Engineer: The target is a ClpX-type ZB domain-containing protein from Archaeoglobus: MVKISEIDAKSMWDNTKQDLPAHQRILSEIVFSNAGSHKVCWICGNEKDIFLISSVMDNGKQMQAILCENCLMIQENTGLRVVESEKIE

The binder is a nanobody that starts as: QVQLVETGGGLVQAGGSLRLSCATSGFTIRGIPMGWYRQAPGKERELVASIVGRDTTVYADSVKGRFTISRDNAKNTISLEMNSLKPDDTAVYYCNIVLLFTPTPGNWGQGTQVTVSS

Where does it sit?

Analyst: It lies against the target's helices around H23, L27, I30, I74 and T78, and reaches I43 and L80 in neighbouring loops. Numbering is sequential along each chain, with no antibody scheme. All the structures and binding effects here are computed predictions, not measurements.

Engineer: In the binder's CDR1, I32 rests on target I74. Does I32D make the association less stable?

Analyst: Yes, it is predicted to be less stable, and the candidate has no reliable pose. A charged aspartate is probably costly to bury against a hydrophobic isoleucine. The starting design remains the reference, meaning the best design so far, on which each candidate is built and against which it is judged.

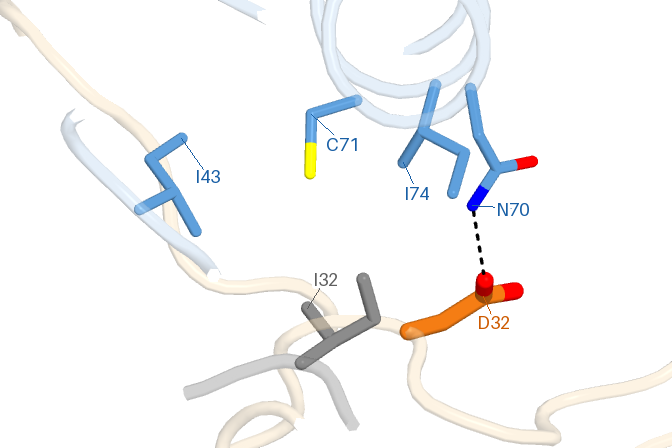
I32D beside target I43, C71 and I74, with the old side chain gray, the new one orange and target residues blue. These views use one predicted model apiece and draw its polar contacts as dashes; only those that persist from model to model count as bonds in the text.

Engineer: T56 in CDR2 leans on target I30. Judge T56A: does binding drop?

Analyst: Yes, predicted binding drops, and the binder's placement becomes uncertain. Alanine may be too small to cover I30, and it has no hydroxyl for hydrogen bonding. Threonine stays.

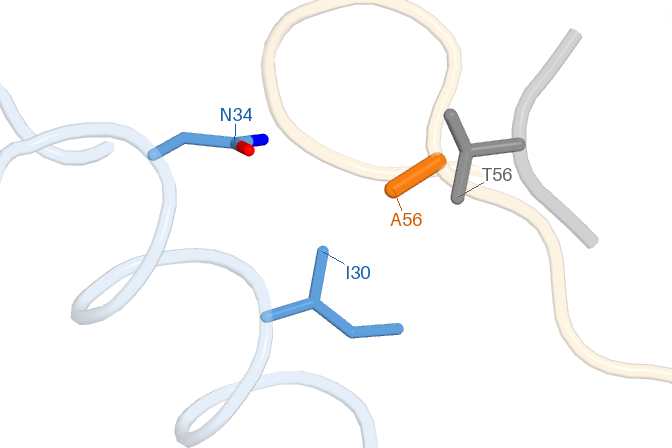
T56A near target I30 and N34.

Engineer: G106 in CDR3 forms a backbone-to-backbone hydrogen bond with target T78. G106D: good idea or bad idea for binding?

Analyst: Bad idea; modelled binding falls. There is no dependable pose to inspect, but glycine allows backbone shapes and close approaches that other residues resist, and this bond may need that freedom.

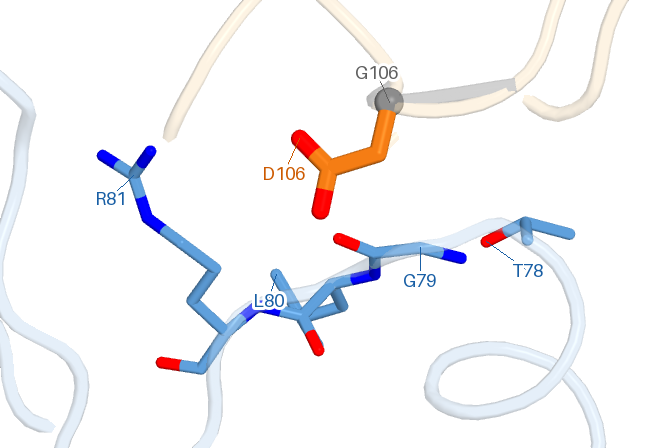
G106D laid onto the earlier design's pose, near target T78, G79, L80 and R81.

Engineer: G35 in CDR1 has no consistent contact with the target. Does G35D destabilize the association?

Analyst: No, the computed association becomes more stable. The aspartate lies against target H23 and hydrogen-bonds to it, plausibly giving the histidine a polar partner where glycine offers none. Elsewhere, binder F101 gains target S55 and M57, while binder V58 stops resting on target H23 and I26. This candidate becomes the reference.

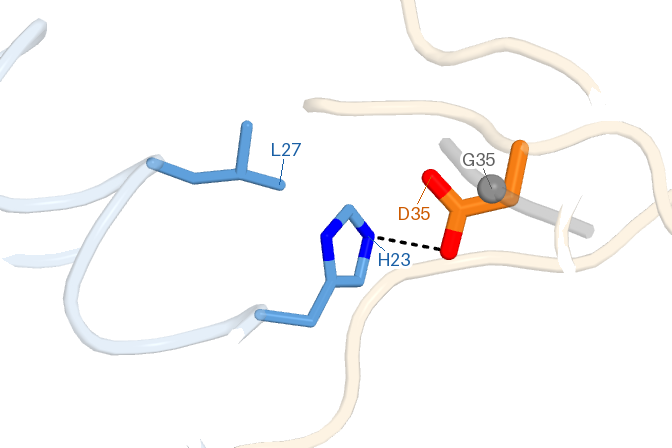
G35D with target H23 and L27.

Engineer: T102 in CDR3 only grazes target P21 and Q24. Does binding drop with T102K?

Analyst: No, it is predicted to climb. The lysine forms a salt bridge with target D58, and its backbone hydrogen-bonds to target Q24. Its reach and positive charge probably explain the gain, though hydrogen bonds also appear from binder T56 to target N34 and from the binder's L99 backbone to Q24. T102K carries forward.

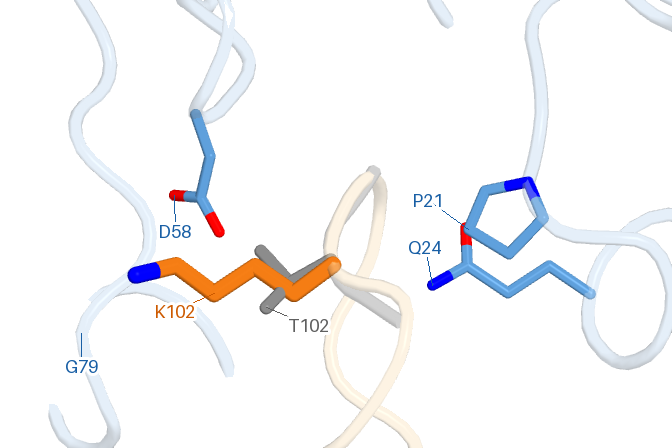
T102K among target P21, Q24 and D58.

Engineer: P33 in CDR1 sits against target I43. Is P33V a good idea or a bad one?

Analyst: A bad one; expected binding drops. Valine keeps I43 and adds target L27, so the local contacts don't explain the loss. Proline's ring may hold the loop in a useful shape, and the reference keeps it.

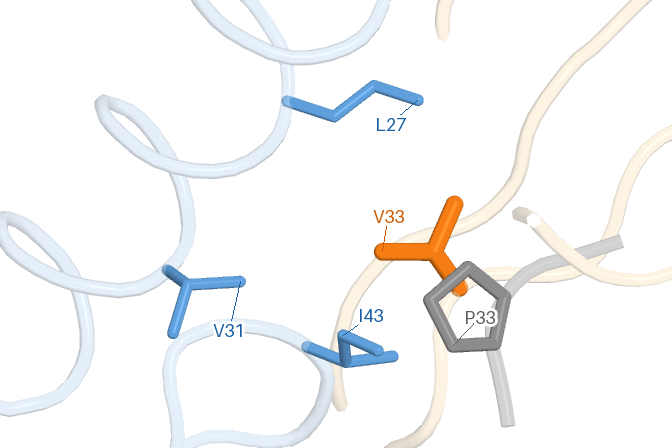
P33V near target L27, V31 and I43.

Engineer: Back to binder I32, which touches target I74. Does I32L make the complex less stable?

Analyst: No, predicted stability is about the same. Leucine still meets I74. Taken with the aspartate result, this suggests that hydrophobic character matters more here than where the side chain branches. With no gain, isoleucine stays.

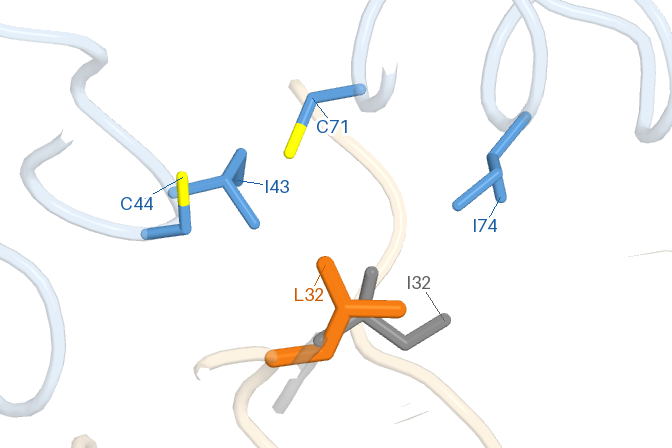
I32L beside target I43, C44, C71 and I74.

Engineer: L100 in CDR3 nestles against target I43, L67 and L80, and its backbone hydrogen-bonds to target Q75. Judge L100A: does binding fall?

Analyst: No, it holds steady in the prediction. Alanine keeps the backbone bond and lies against Q75, while binder F101 picks up L80. Neighbours may be compensating for the missing bulk. The reference retains leucine.

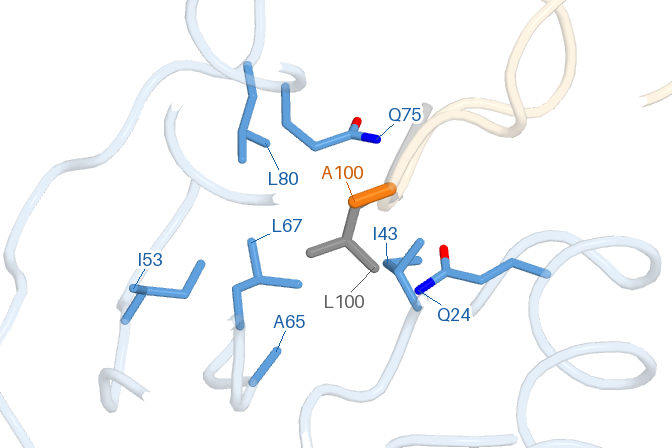
L100A among target I43, L67, Q75 and L80.

Engineer: In the reference, binder F27 touches target N77, and binder T56 touches target I30 and hydrogen-bonds to N34. F27W/T56P: good idea or bad?

Analyst: Bad; computed binding drops. The tryptophan settles on target I74, which binder I32 no longer touches, and the proline makes no lasting contact. Losing threonine's interactions would fit the T56A result, but the larger ring could also be displacing I32. Neither change can be blamed alone, and neither is kept.

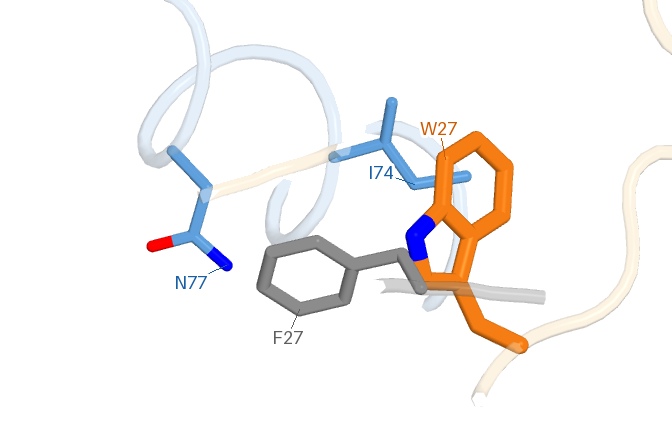
F27W beside target I74 and N77.

Engineer: Binder L100 contacts target I43, L67, L80 and Q75. Next to it, F101 lies against target L20, S55, M57 and M63, with a backbone bond to Q24. Does L100R/F101S make the association less stable?

Analyst: Yes, far less stable by prediction, and no trustworthy pose emerges. Replacing two hydrophobic side chains with a charged one and a small polar one probably leaves this largely nonpolar surface without a suitable partner. This candidate cannot separate their effects.

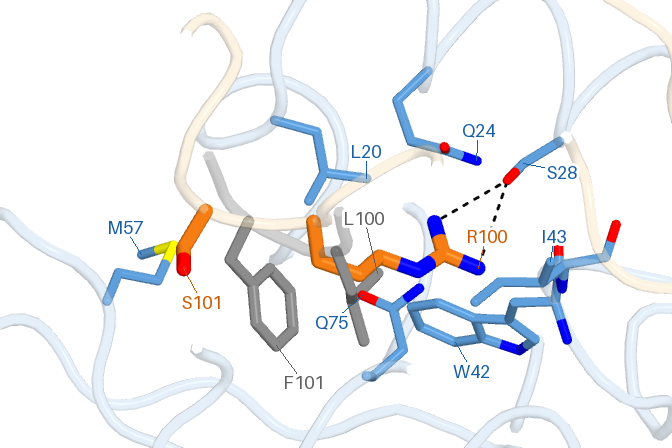
L100R/F101S near target L20, Q24, I43, M57 and Q75.

Engineer: Take binder F101 alone, with those same contacts. Judge F101L: does binding drop?

Analyst: No, modelled binding climbs. Leucine keeps target M57 and M63 and adds L80, although it gives up L20, S55 and the Q24 bond. A smaller aliphatic side chain may fit among the methionines and leucine more comfortably than a flat ring. F101L joins the reference.

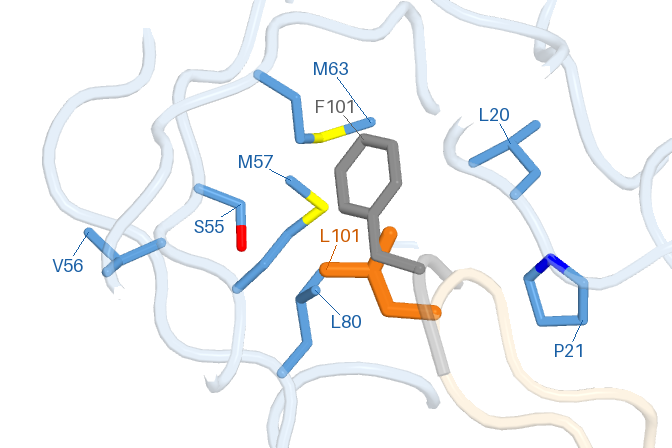
F101L among target L20, S55, M57, M63 and L80.

Engineer: Binder L100 now rests on target I43 and L80, still with its backbone bond to Q75. L100R by itself: good idea or bad?

Analyst: Bad idea; predicted binding drops sharply. Arginine loses those contacts and makes a backbone bond to target Q24 instead, and binder V98 also loses its bond to Q75. Since alanine is tolerated in the earlier reference, the likely problem is forcing a long, charged side chain into a hydrophobic spot, more than losing leucine. Leucine stays.

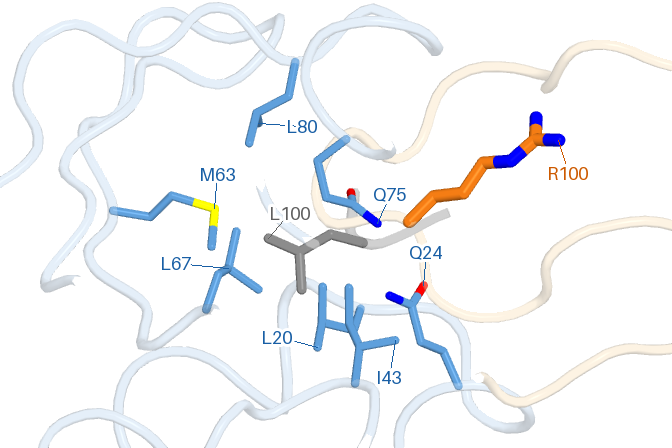
L100R near target Q24, I43, Q75 and L80.

Engineer: G31 in CDR1 just brushes target I43 and C44, and R54 in CDR2 has no regular partner on the target. Does G31R/R54S destabilize the complex?

Analyst: No, the complex is predicted to become more stable. The new arginine lies against C44, while the serine still makes no sustained contact. The added packing may help, but neither change appears alone, so the credit belongs to the pair. Both carry forward.

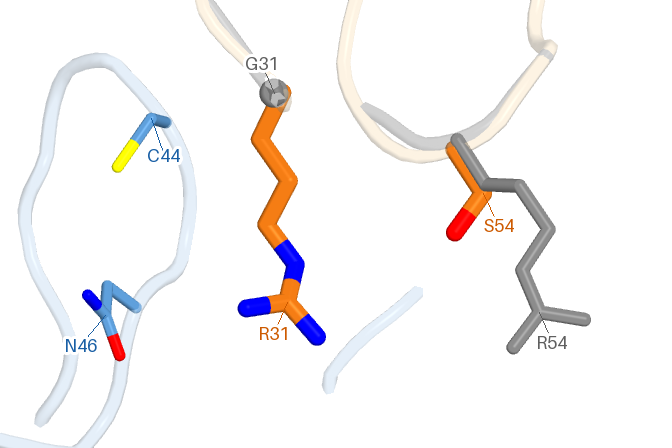
G31R/R54S with target C44 and N46.

Engineer: V52 in CDR2 sits on target L27 and I30. Does binding drop with V52I?

Analyst: Yes, computed binding drops. Isoleucine touches the same residues, so the contacts offer no explanation. Perhaps valine already fills the space against this helix and an extra carbon crowds it. Valine stays.

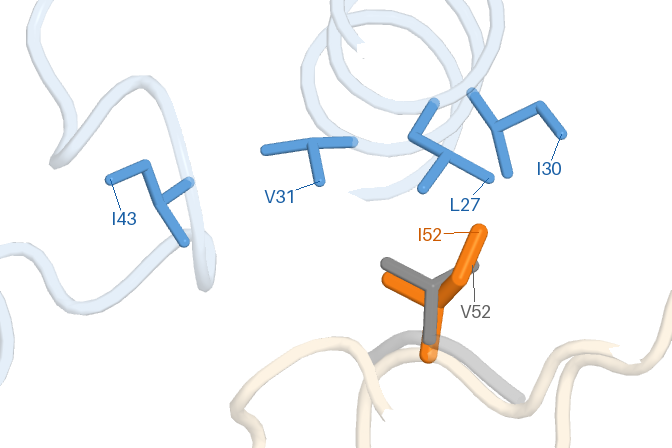
V52I beside target L27, I30 and V31.

Engineer: L99 in CDR3 makes only glancing contact with target Q24, Q75 and T78. Is L99V a good idea or a bad one?

Analyst: A bad one; expected binding falls steeply. Valine touches T78 and forms a backbone bond to Q24, as do binder L101 and K102. However, binder T28 loses its backbone bond to target N70, binder R31 leaves target C44, and binder V98 leaves target H23. Branching next to the backbone may reshape CDR3 at the expense of contacts elsewhere.

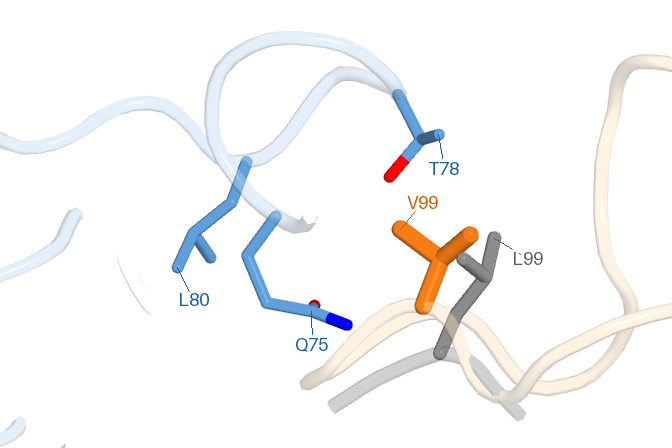
L99V near target Q75, T78 and L80.

Engineer: From that same lightly touching leucine in the binder, does L99F make the association less stable?

Analyst: Yes, the modelled association is less stable. Phenylalanine rests on target T78, which doesn't account for the loss. With both a smaller and a larger side chain faring worse, leucine's shape may be what supports the loop, and it stays.

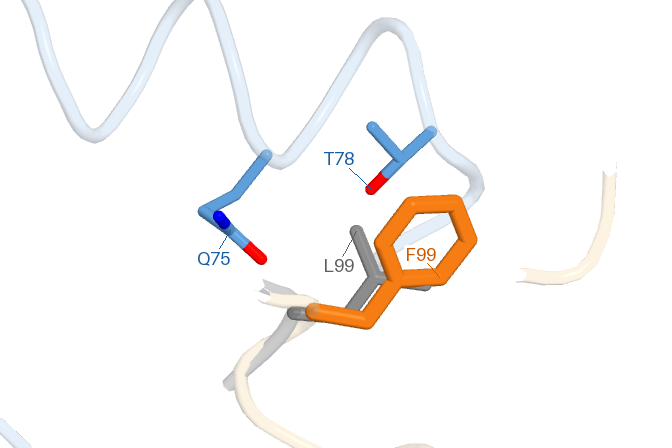
L99F beside target Q75 and T78.

Engineer: Binder D35 touches and hydrogen-bonds to target H23, and binder L101 meets target M57, M63 and L80. Judge D35G/L101F, which restores the starting residues: does binding drop?

Analyst: Yes, it is predicted to drop a long way, leaving no reliable pose. That agrees with the separate gains from G35D and F101L and suggests the other changes cannot stand in for them, though each reversal's share is unknown. The reference is unchanged.

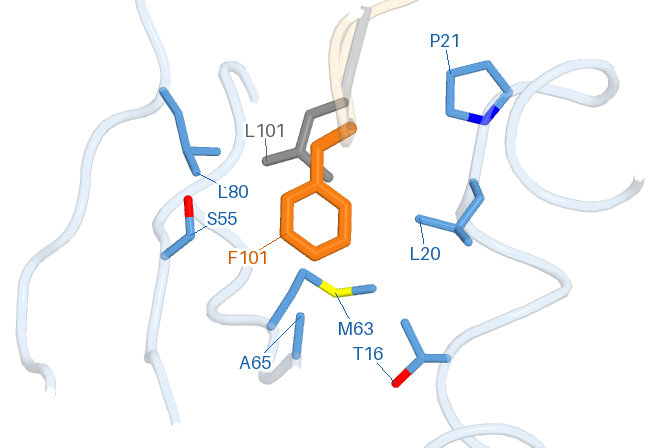
L101F among target L20, S55, M63 and L80.

Engineer: Which design comes out best overall?

Analyst: The one carrying G31R/G35D/R54S/F101L/T102K. It has a confidently modelled interface and is predicted to bind far better than the start. Its sequence is: QVQLVETGGGLVQAGGSLRLSCATSGFTIRRIPMDWYRQAPGKERELVASIVGSDTTVYADSVKGRFTISRDNAKNTISLEMNSLKPDDTAVYYCNIVLLLKPTPGNWGQGTQVTVSS

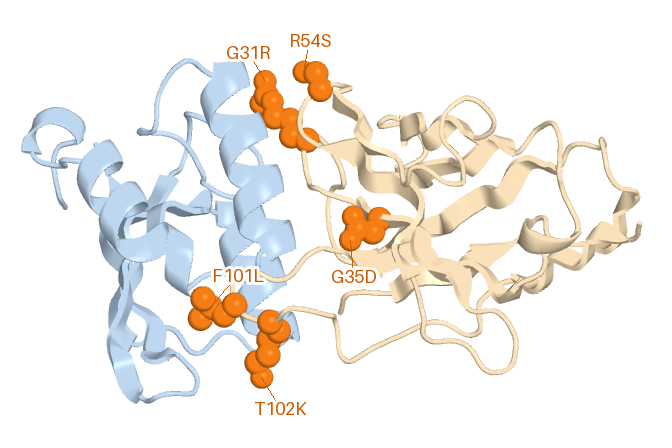
The whole final complex, with the target pale blue, the binder pale orange and side chains that differ from the start as orange spheres.

Engineer: What does this target want from a binder?

Analyst: The predictions favor well-fitted hydrophobic side chains: isoleucine or leucine at binder position 32 against target I74, proline at 33 against target L27 and I43, valine at 52 against target L27 and I30, and leucine at 101 against target M57, M63 and L80. Binder position 100 accepts leucine or alanine, and its backbone, like that of binder V98, hydrogen-bonds to target Q75.

They also favor specific polar partners: aspartate at binder position 35 for target H23, and threonine at 56 for target I30 and N34. Lysine at 102 helps, although its salt bridge to target D58 is not among the final design's steady contacts. Binder R31 and S54 are supported only as a pair.

They argue against aspartate at binder position 32 and arginine at 100, where charge meets hydrophobic surface, and against extra bulk at 52 or 101. They also favor keeping the binder's P33, L99 and G106, which may matter for loop shape as much as for what they touch.